User: The target is a glutaredoxin domain-containing protein from Blepharisma stoltei: MGAYCCSSQEPTRDDFSIENEVKDSNVVVFSKPGCTDSLRAKTLLYSIDALPKVIEVNKRTYYLKEKLKLETKQESFPYVFIAGKFIGGYEELQNQINKGTIQKMLKDENNKQTQ

The starting nanobody, numbered sequentially, is: QVQLQESGGGLVQPGGSLRLSCAASGLISSIYAMGWFRQAPGKEREFVAMIRLRGGRTDYADSVKGRFTISRDNGKNTVYLQMDSLKPEDTAVYYCAAESIFEPPGLGAEYFDSWGQGTQVTVSS

Predicted complex (target, then binder):
């Protein structure tokens, strides 16, 4: 098995908090197995050296999808968070990367830590 | 759900100062940023200032830069708006607002999903 995804995690139901995860990590992607746009989003983030924390959502953790849909109003995976803020899915991520917004948000986070 | 409670409004002479407070309660772990908007009679609600709870970065409307300072307390979910050098055009109802981690980023009122009841600030000679 030559799987490439060193930051994937399967959330536990009792301890998992979307809010804490997105606050504690600069780049978080909620992904669905077999989802093309989830893979594209991860690949796009790697291309700008923004290594994502990937949270895989499956049948056991489907309640996460229901909460994400309710809170963000977005129907489809992936759900991308940068610097604690919801960006959208693959298309929204691509648009914001093209504008340099994602890179700026991440740079601002690094500067805050050094200052 | 997040609840916001403002305080500190009042009547002040031009050149004076006021400090507004906003306390957040409820599902505070979902809050990305807190800030202030204001609305004068007959006008649209306009952005005043915002502080991001992650890292403390601030943003200000051009009309208040250098006169207003937004800050937060240690360990509490309370933000303050220090308003110095007040002018008659600052007269408005000031609303505390919170931006959810689940909303798209932005400074317009449409990006804030929780609102306080408002507190009146009147600057009159």
């Amino acid at each position: 098995m030559g799987a490439y995804c060193c930051s994937s995690q399967e959330p536990t139901r009792d301890d998992f908090s979307i809010e804490n995860e997105v606050k504690d990590s600069n780049v978080v992607v909620f992904s669905k197995p077999g989802c093309t746009d989830s893979l594209r989003a991860k690949t796009l983030l790697y291309s700008i050296d923004a290594l994502p924390k990937v949270i895989e959502v499956n049948k056991r953790t489907y309640y996460l999808k229901e909460k994400l849909k309710l809170e963000t109003k977005q129907e489809s995976f992936p759900y991308v968070f940068i610097a604690g803020k919801f960006i959208g899915g693959y298309e929204e991520l691509q648009n914001q990367i093209n504008k340099g917004t994602i890179q700026k948000m991440l740079k601002d986070e690094n500067n805050k830590q050094t200052q | 759900q997040v609840q916001l409670q403002e305080s500190g409004g009042g009547l002040v002479q031009p050149g004076g100062s006021l400090r507004l407070s906003c306390a957040a309660s409820g599902l505070i772990s979902s809050i990305y940023a807190m800030g202030w908007f204001r609305q004068a009679p007959g006008k649209e609600r306009e952005f005043v200032a915002m502080i991001r709870l992650r890292g403390g970065r601030t943003d200000y409307a051009d009309s208040v830069k250098g006169r207003f300072t937004i800050s937060r307390d240690n360990g509490k979910n309370t933000v303050y708006l220090q308003m110095d050098s007040l002018k008659p055009e600052d007269t408005a109802v000031y609303y505390c607002a919170a931006e959810s981690i689940f909303e798209p980023p932005g400074l317009g009122a449409e990006y804030f999903d929780s609102w306080g009841q408002g507190t009146q600030v009147t600057v009159s000679s």

Where is the site?

Reply: It spans the target's strand residues F81 and K85 to I87, adjoining loops, and helical stretches around E19, E71 and D108. All structures and binding changes here are computed, and none is confirmed by measurement.

User: What about Y32->N/I101->G? In CDR1, Y32 rests against target G84 and K85. In CDR3, I101 touches target E19 and V22 and shares a backbone hydrogen bond with F86.

Reply: Predicted binding is reduced, and the variant has no reliable pose. Both substitutions remove nonpolar surface, and glycine may loosen the backbone pairing.

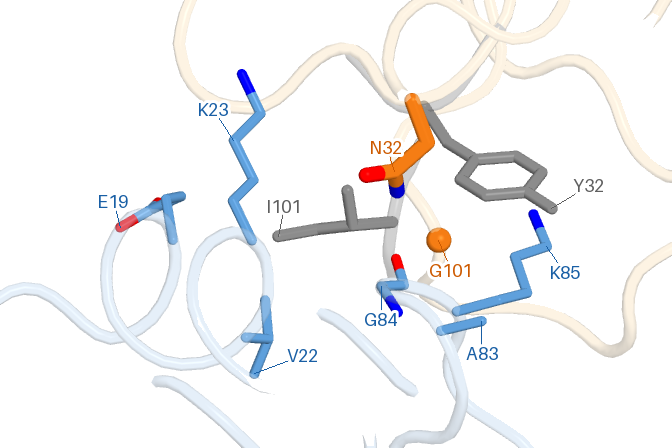
Y32->N/I101->G overlaid on the template's pose near target E19, V22 and K85, with old side chains gray, new ones orange and target residues blue. The close-ups each come from a single predicted structure, whose polar contacts are dashed; some don't hold up in repeat predictions, and the text doesn't count them.

User: And E103->G/P105->L in CDR3? Both meet target K85, E103 through a backbone hydrogen bond and P105 by packing.

Reply: A large predicted gain makes this the template. Both contacts persist, P104 adds a backbone bond to K85, and I101 touches target G84 as Y32 leaves it. Glycine's flexibility and leucine's reach may help the loop settle around the lysine.

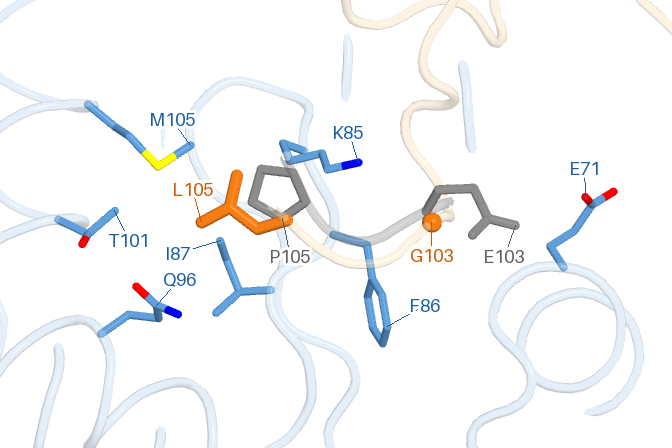
E103->G/P105->L near target K85, F86 and I87.

User: S100->G/P104->I? Both old residues make backbone bonds to target K85.

Reply: This variant is less likely to bind, by the model. G100 keeps its bond, but I104 only grazes K85, and binder S29 loses target E19. Proline may help hold the loop's shape.

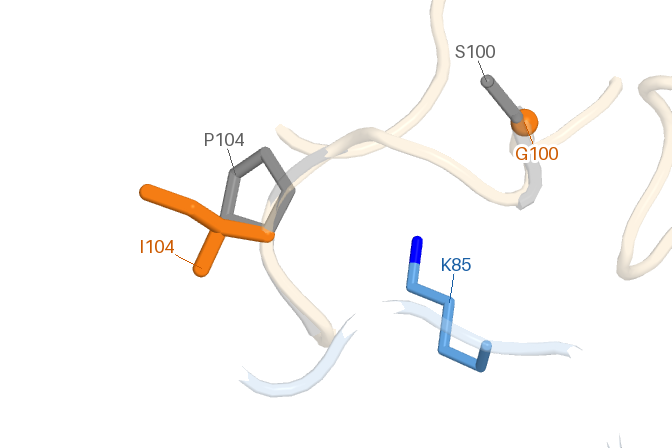
S100->G/P104->I beside target K85.

User: Y32->R/L105->T, where both old side chains lie against target K85?

Reply: The predicted loss is large, with no dependable pose. Arginine may repel the lysine, while threonine offers it less packing surface.

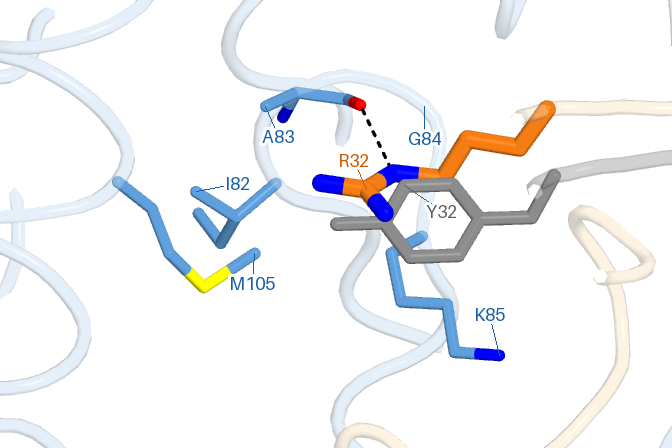
Y32->R near target G84, K85 and M105.

User: What if Y32->R/P104->L replaces the ring on target K85 and the proline bonded to it?

Reply: Predicted binding is sharply reduced, and the pose is again uncertain. The shared arginine is a suspect, though never tested alone.

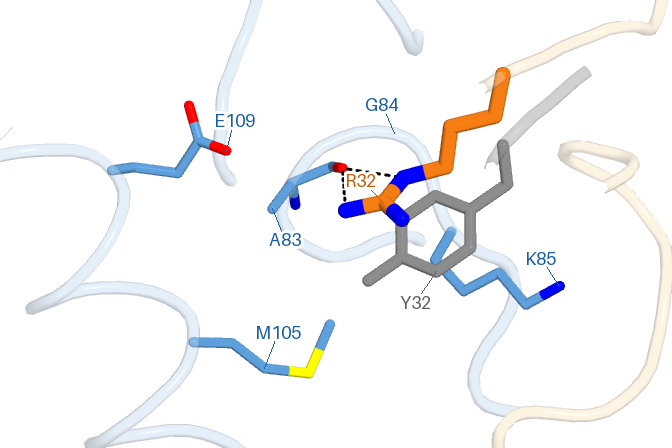
Y32->R near target A83, G84 and K85.

User: S30->T/Y32->H? S30 only brushes target E19, while Y32 leans on K85.

Reply: The model makes binding much less likely and finds no convincing pose. Histidine's smaller, more polar ring may cover the lysine poorly, though threonine could contribute.

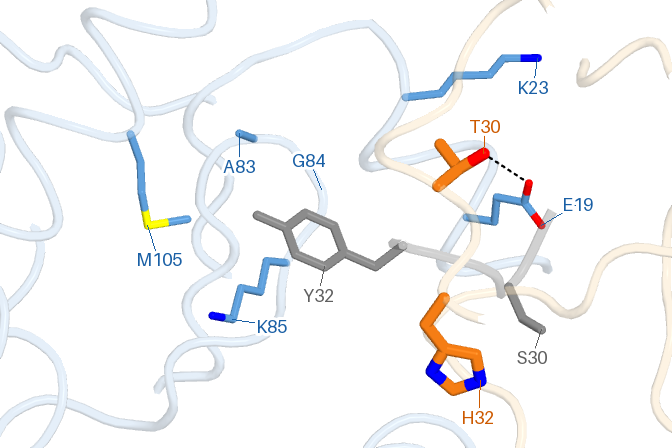
S30->T/Y32->H near target E19, K23 and K85.

User: R57->S/D113->A? In CDR2, R57 touches target K104 and D108, forming a salt bridge with the latter. D113 in CDR3 has no lasting contact.

Reply: Predicted binding is improved, and both substitutions enter the template. S57 barely reaches D108, and A113 makes no steady contact. Relieving repulsion from K104 may outweigh the lost salt bridge, or alanine may act indirectly.

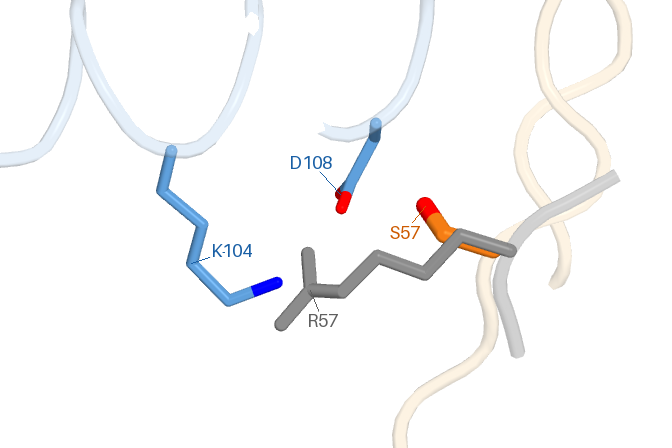
R57->S near target K104 and D108.

User: G55->S/S57->T? G55 skims target E109 and K112, and S57 skims D108.

Reply: The pair brings a predicted gain and is carried forward. Both new residues pack against D108, suggesting that slightly larger, neutral side chains fill the gap to this helix.

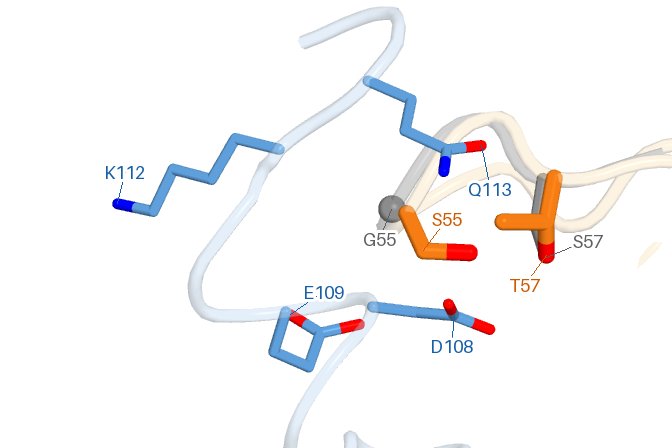
G55->S/S57->T near target D108, E109 and K112.

User: How does S55->K/T57->D fare, changing both residues that sit on target D108?

Reply: It gives a predicted loss. K55 shifts to target E109 and K112, and D57 has no stable contact, although Y32 regains G84. Aspartate is probably repelled by D108.

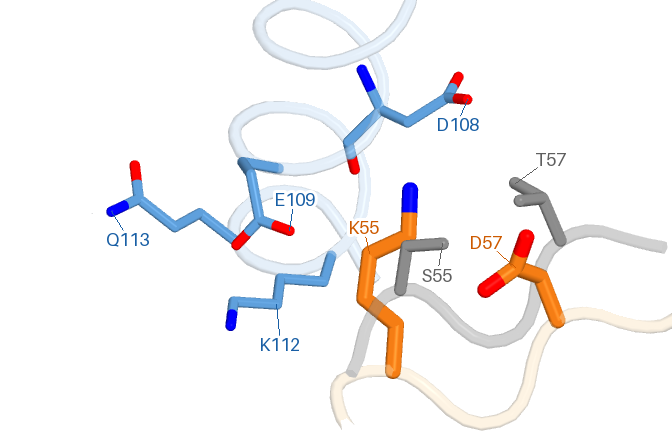
S55->K/T57->D near target D108, E109 and K112.

User: Y32->E/S55->K, replacing contacts with target K85 and D108, respectively?

Reply: Predicted binding is greatly reduced. E32 hardly touches target G84 and K85, and K55 hardly touches E109 and Q113. Binder R54 also loses target A83 and its bonds to the V22 and S25 backbone. Opposite charges apparently cannot replace close packing here.

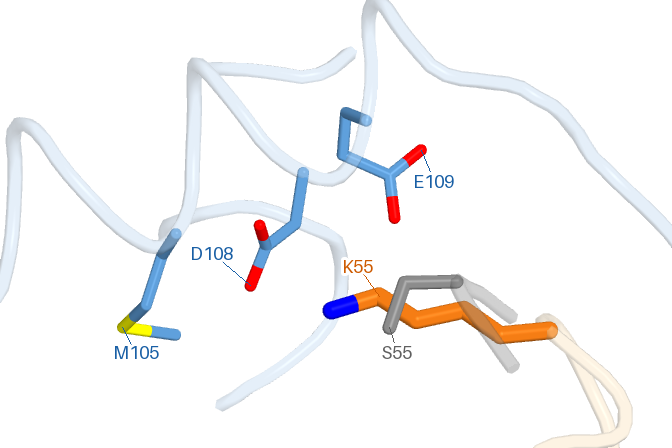
S55->K near target M105, D108 and E109.

User: Y32->S/P104->L? The tyrosine packs against target K85, and the proline's backbone bonds to it.

Reply: Binding becomes less likely, by the model. S32 scarcely reaches K85, and L104 trades the bond for contact with target F86. Added packing by binder E99 on K85 and L105 on I87 seemingly fails to compensate.

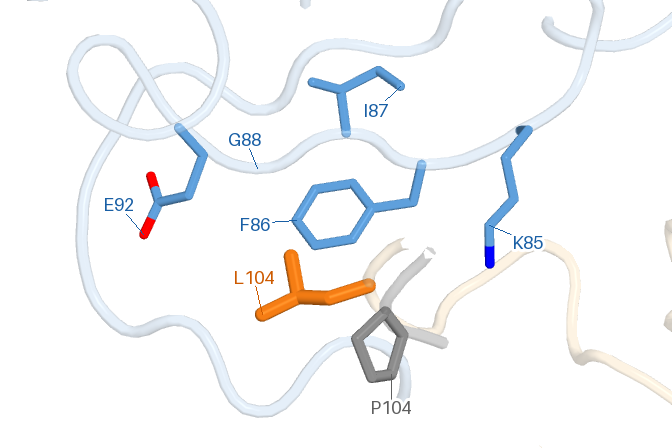
P104->L near target K85, F86 and I87.

User: R54->H/F102->H? R54 hydrogen-bonds to target N26 and the backbone of V22, K23 and S25, touches A83, and forms a salt bridge with E109. F102 nestles among target I18, E19, E71, T72 and F81.

Reply: A large predicted loss follows, without a trustworthy pose. Histidine lacks both arginine's reach and phenylalanine's nonpolar character, so either substitution could be responsible.

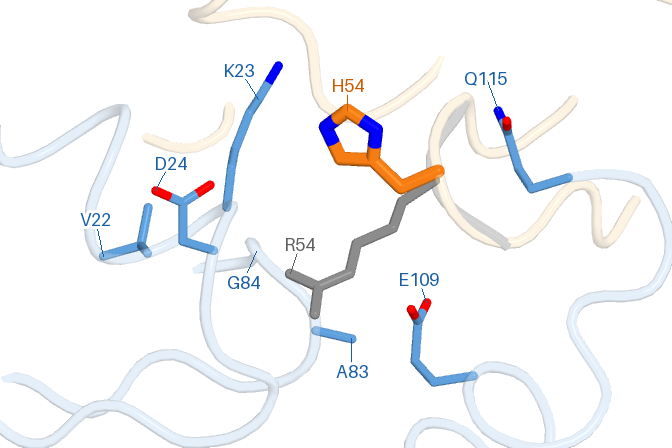
R54->H overlaid on the template's pose near target V22, K23 and E109.

User: S100->E/L105->D? S100 makes a backbone bond to target K85, and L105 lies against it.

Reply: This variant is far less likely to bind, by the model. Both contacts survive, but E100 approaches target E71, probably causing repulsion, and D105 puts charge where a nonpolar side chain lay.

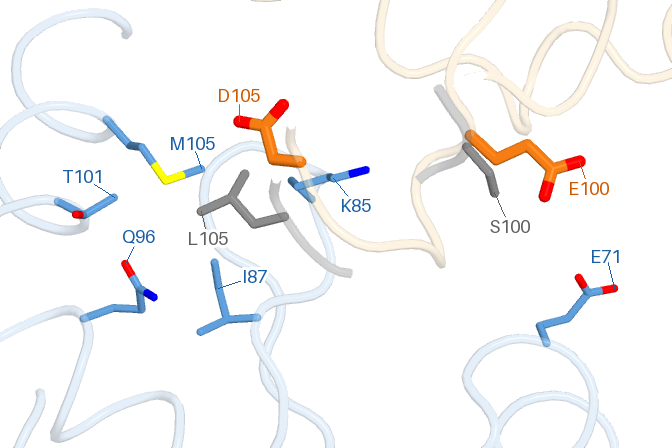
S100->E/L105->D near target E71, K85 and I87.

User: R54->K/S55->Y, changing the arginine's hydrogen-bond network and the serine on target D108?

Reply: Predicted binding is reduced. K54 retains only target K23, while Y55 lies against A83, E109 and K112. Binder Y32 and E99 gain packing on G84 and K85, respectively. Lysine keeps the charge, but probably cannot reproduce the bonds of arginine's branched tip.

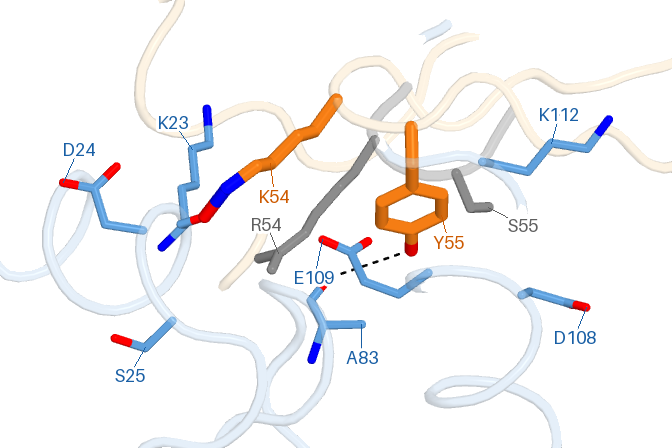
R54->K/S55->Y near target K23, A83 and E109.

User: I31->P/Y32->K? I31 has no regular target contact, and Y32 covers target K85.

Reply: The result is a steep predicted loss, and the pose is unresolved. Proline may distort CDR1, and lysine would face a like charge.

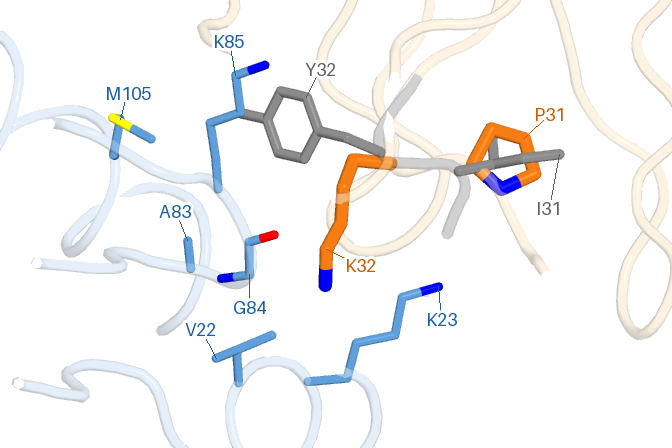
I31->P/Y32->K overlaid on the template's pose near target V22, G84 and K85.

User: L53->R/S55->Y? L53 makes no consistent contact, and S55 meets target D108.

Reply: Predicted binding is much reduced. R53 finds no steady partner, Y55 packs and hydrogen-bonds with target E109, and binder T57 loses D108. Tyrosine may displace the loop, but the contacts do not explain so large a loss.

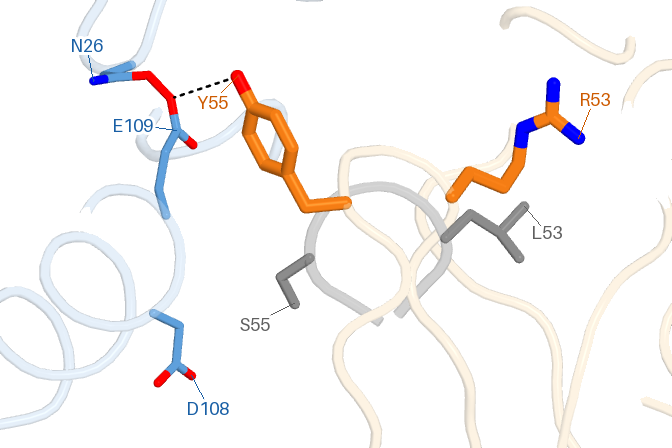
L53->R/S55->Y near target N26, D108 and E109.

User: Which design is best overall?

Reply: The template with G55->S/R57->T/E103->G/P105->L/D113->A has a confidently modelled interface and a large predicted gain over the start: QVQLQESGGGLVQPGGSLRLSCAASGLISSIYAMGWFRQAPGKEREFVAMIRLRSGTTDYADSVKGRFTISRDNGKNTVYLQMDSLKPEDTAVYYCAAESIFGPLGLGAEYFASWGQGTQVTVSS

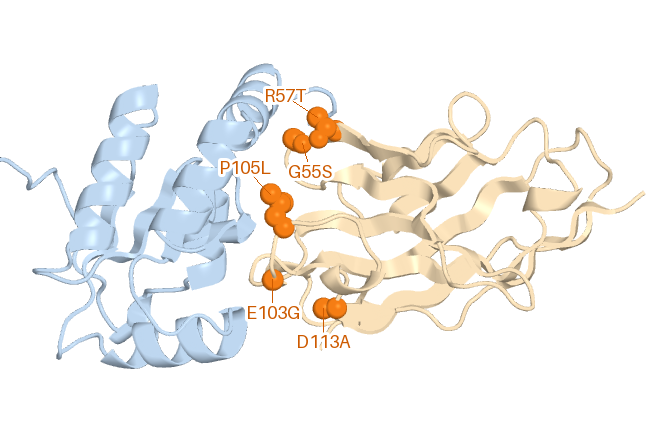
The final complex, with the target pale blue, the binder pale orange and side chains differing from the start as orange spheres.

User: What does this target want from a binder?

Reply: Substitutions come in pairs, so individual preferences are inferences. The predictions favor surrounding target K85 with tyrosine at binder position 32, leucine at 105, a salt bridge from E99, and backbone bonds from S100, G103 and P104. They favor nonpolar I101 pairing with the backbone of target F86, and aromatic F102 beside target I18 and F81. In CDR2, they favor arginine at 54, linking the target's V22 to N26 stretch with E109, and small neutral residues at 55 and 57 against target D108.

They disfavor replacing binder Y32, R54 or P104, long or bulky side chains at 55, and acidic ones at 57, 100 or 105.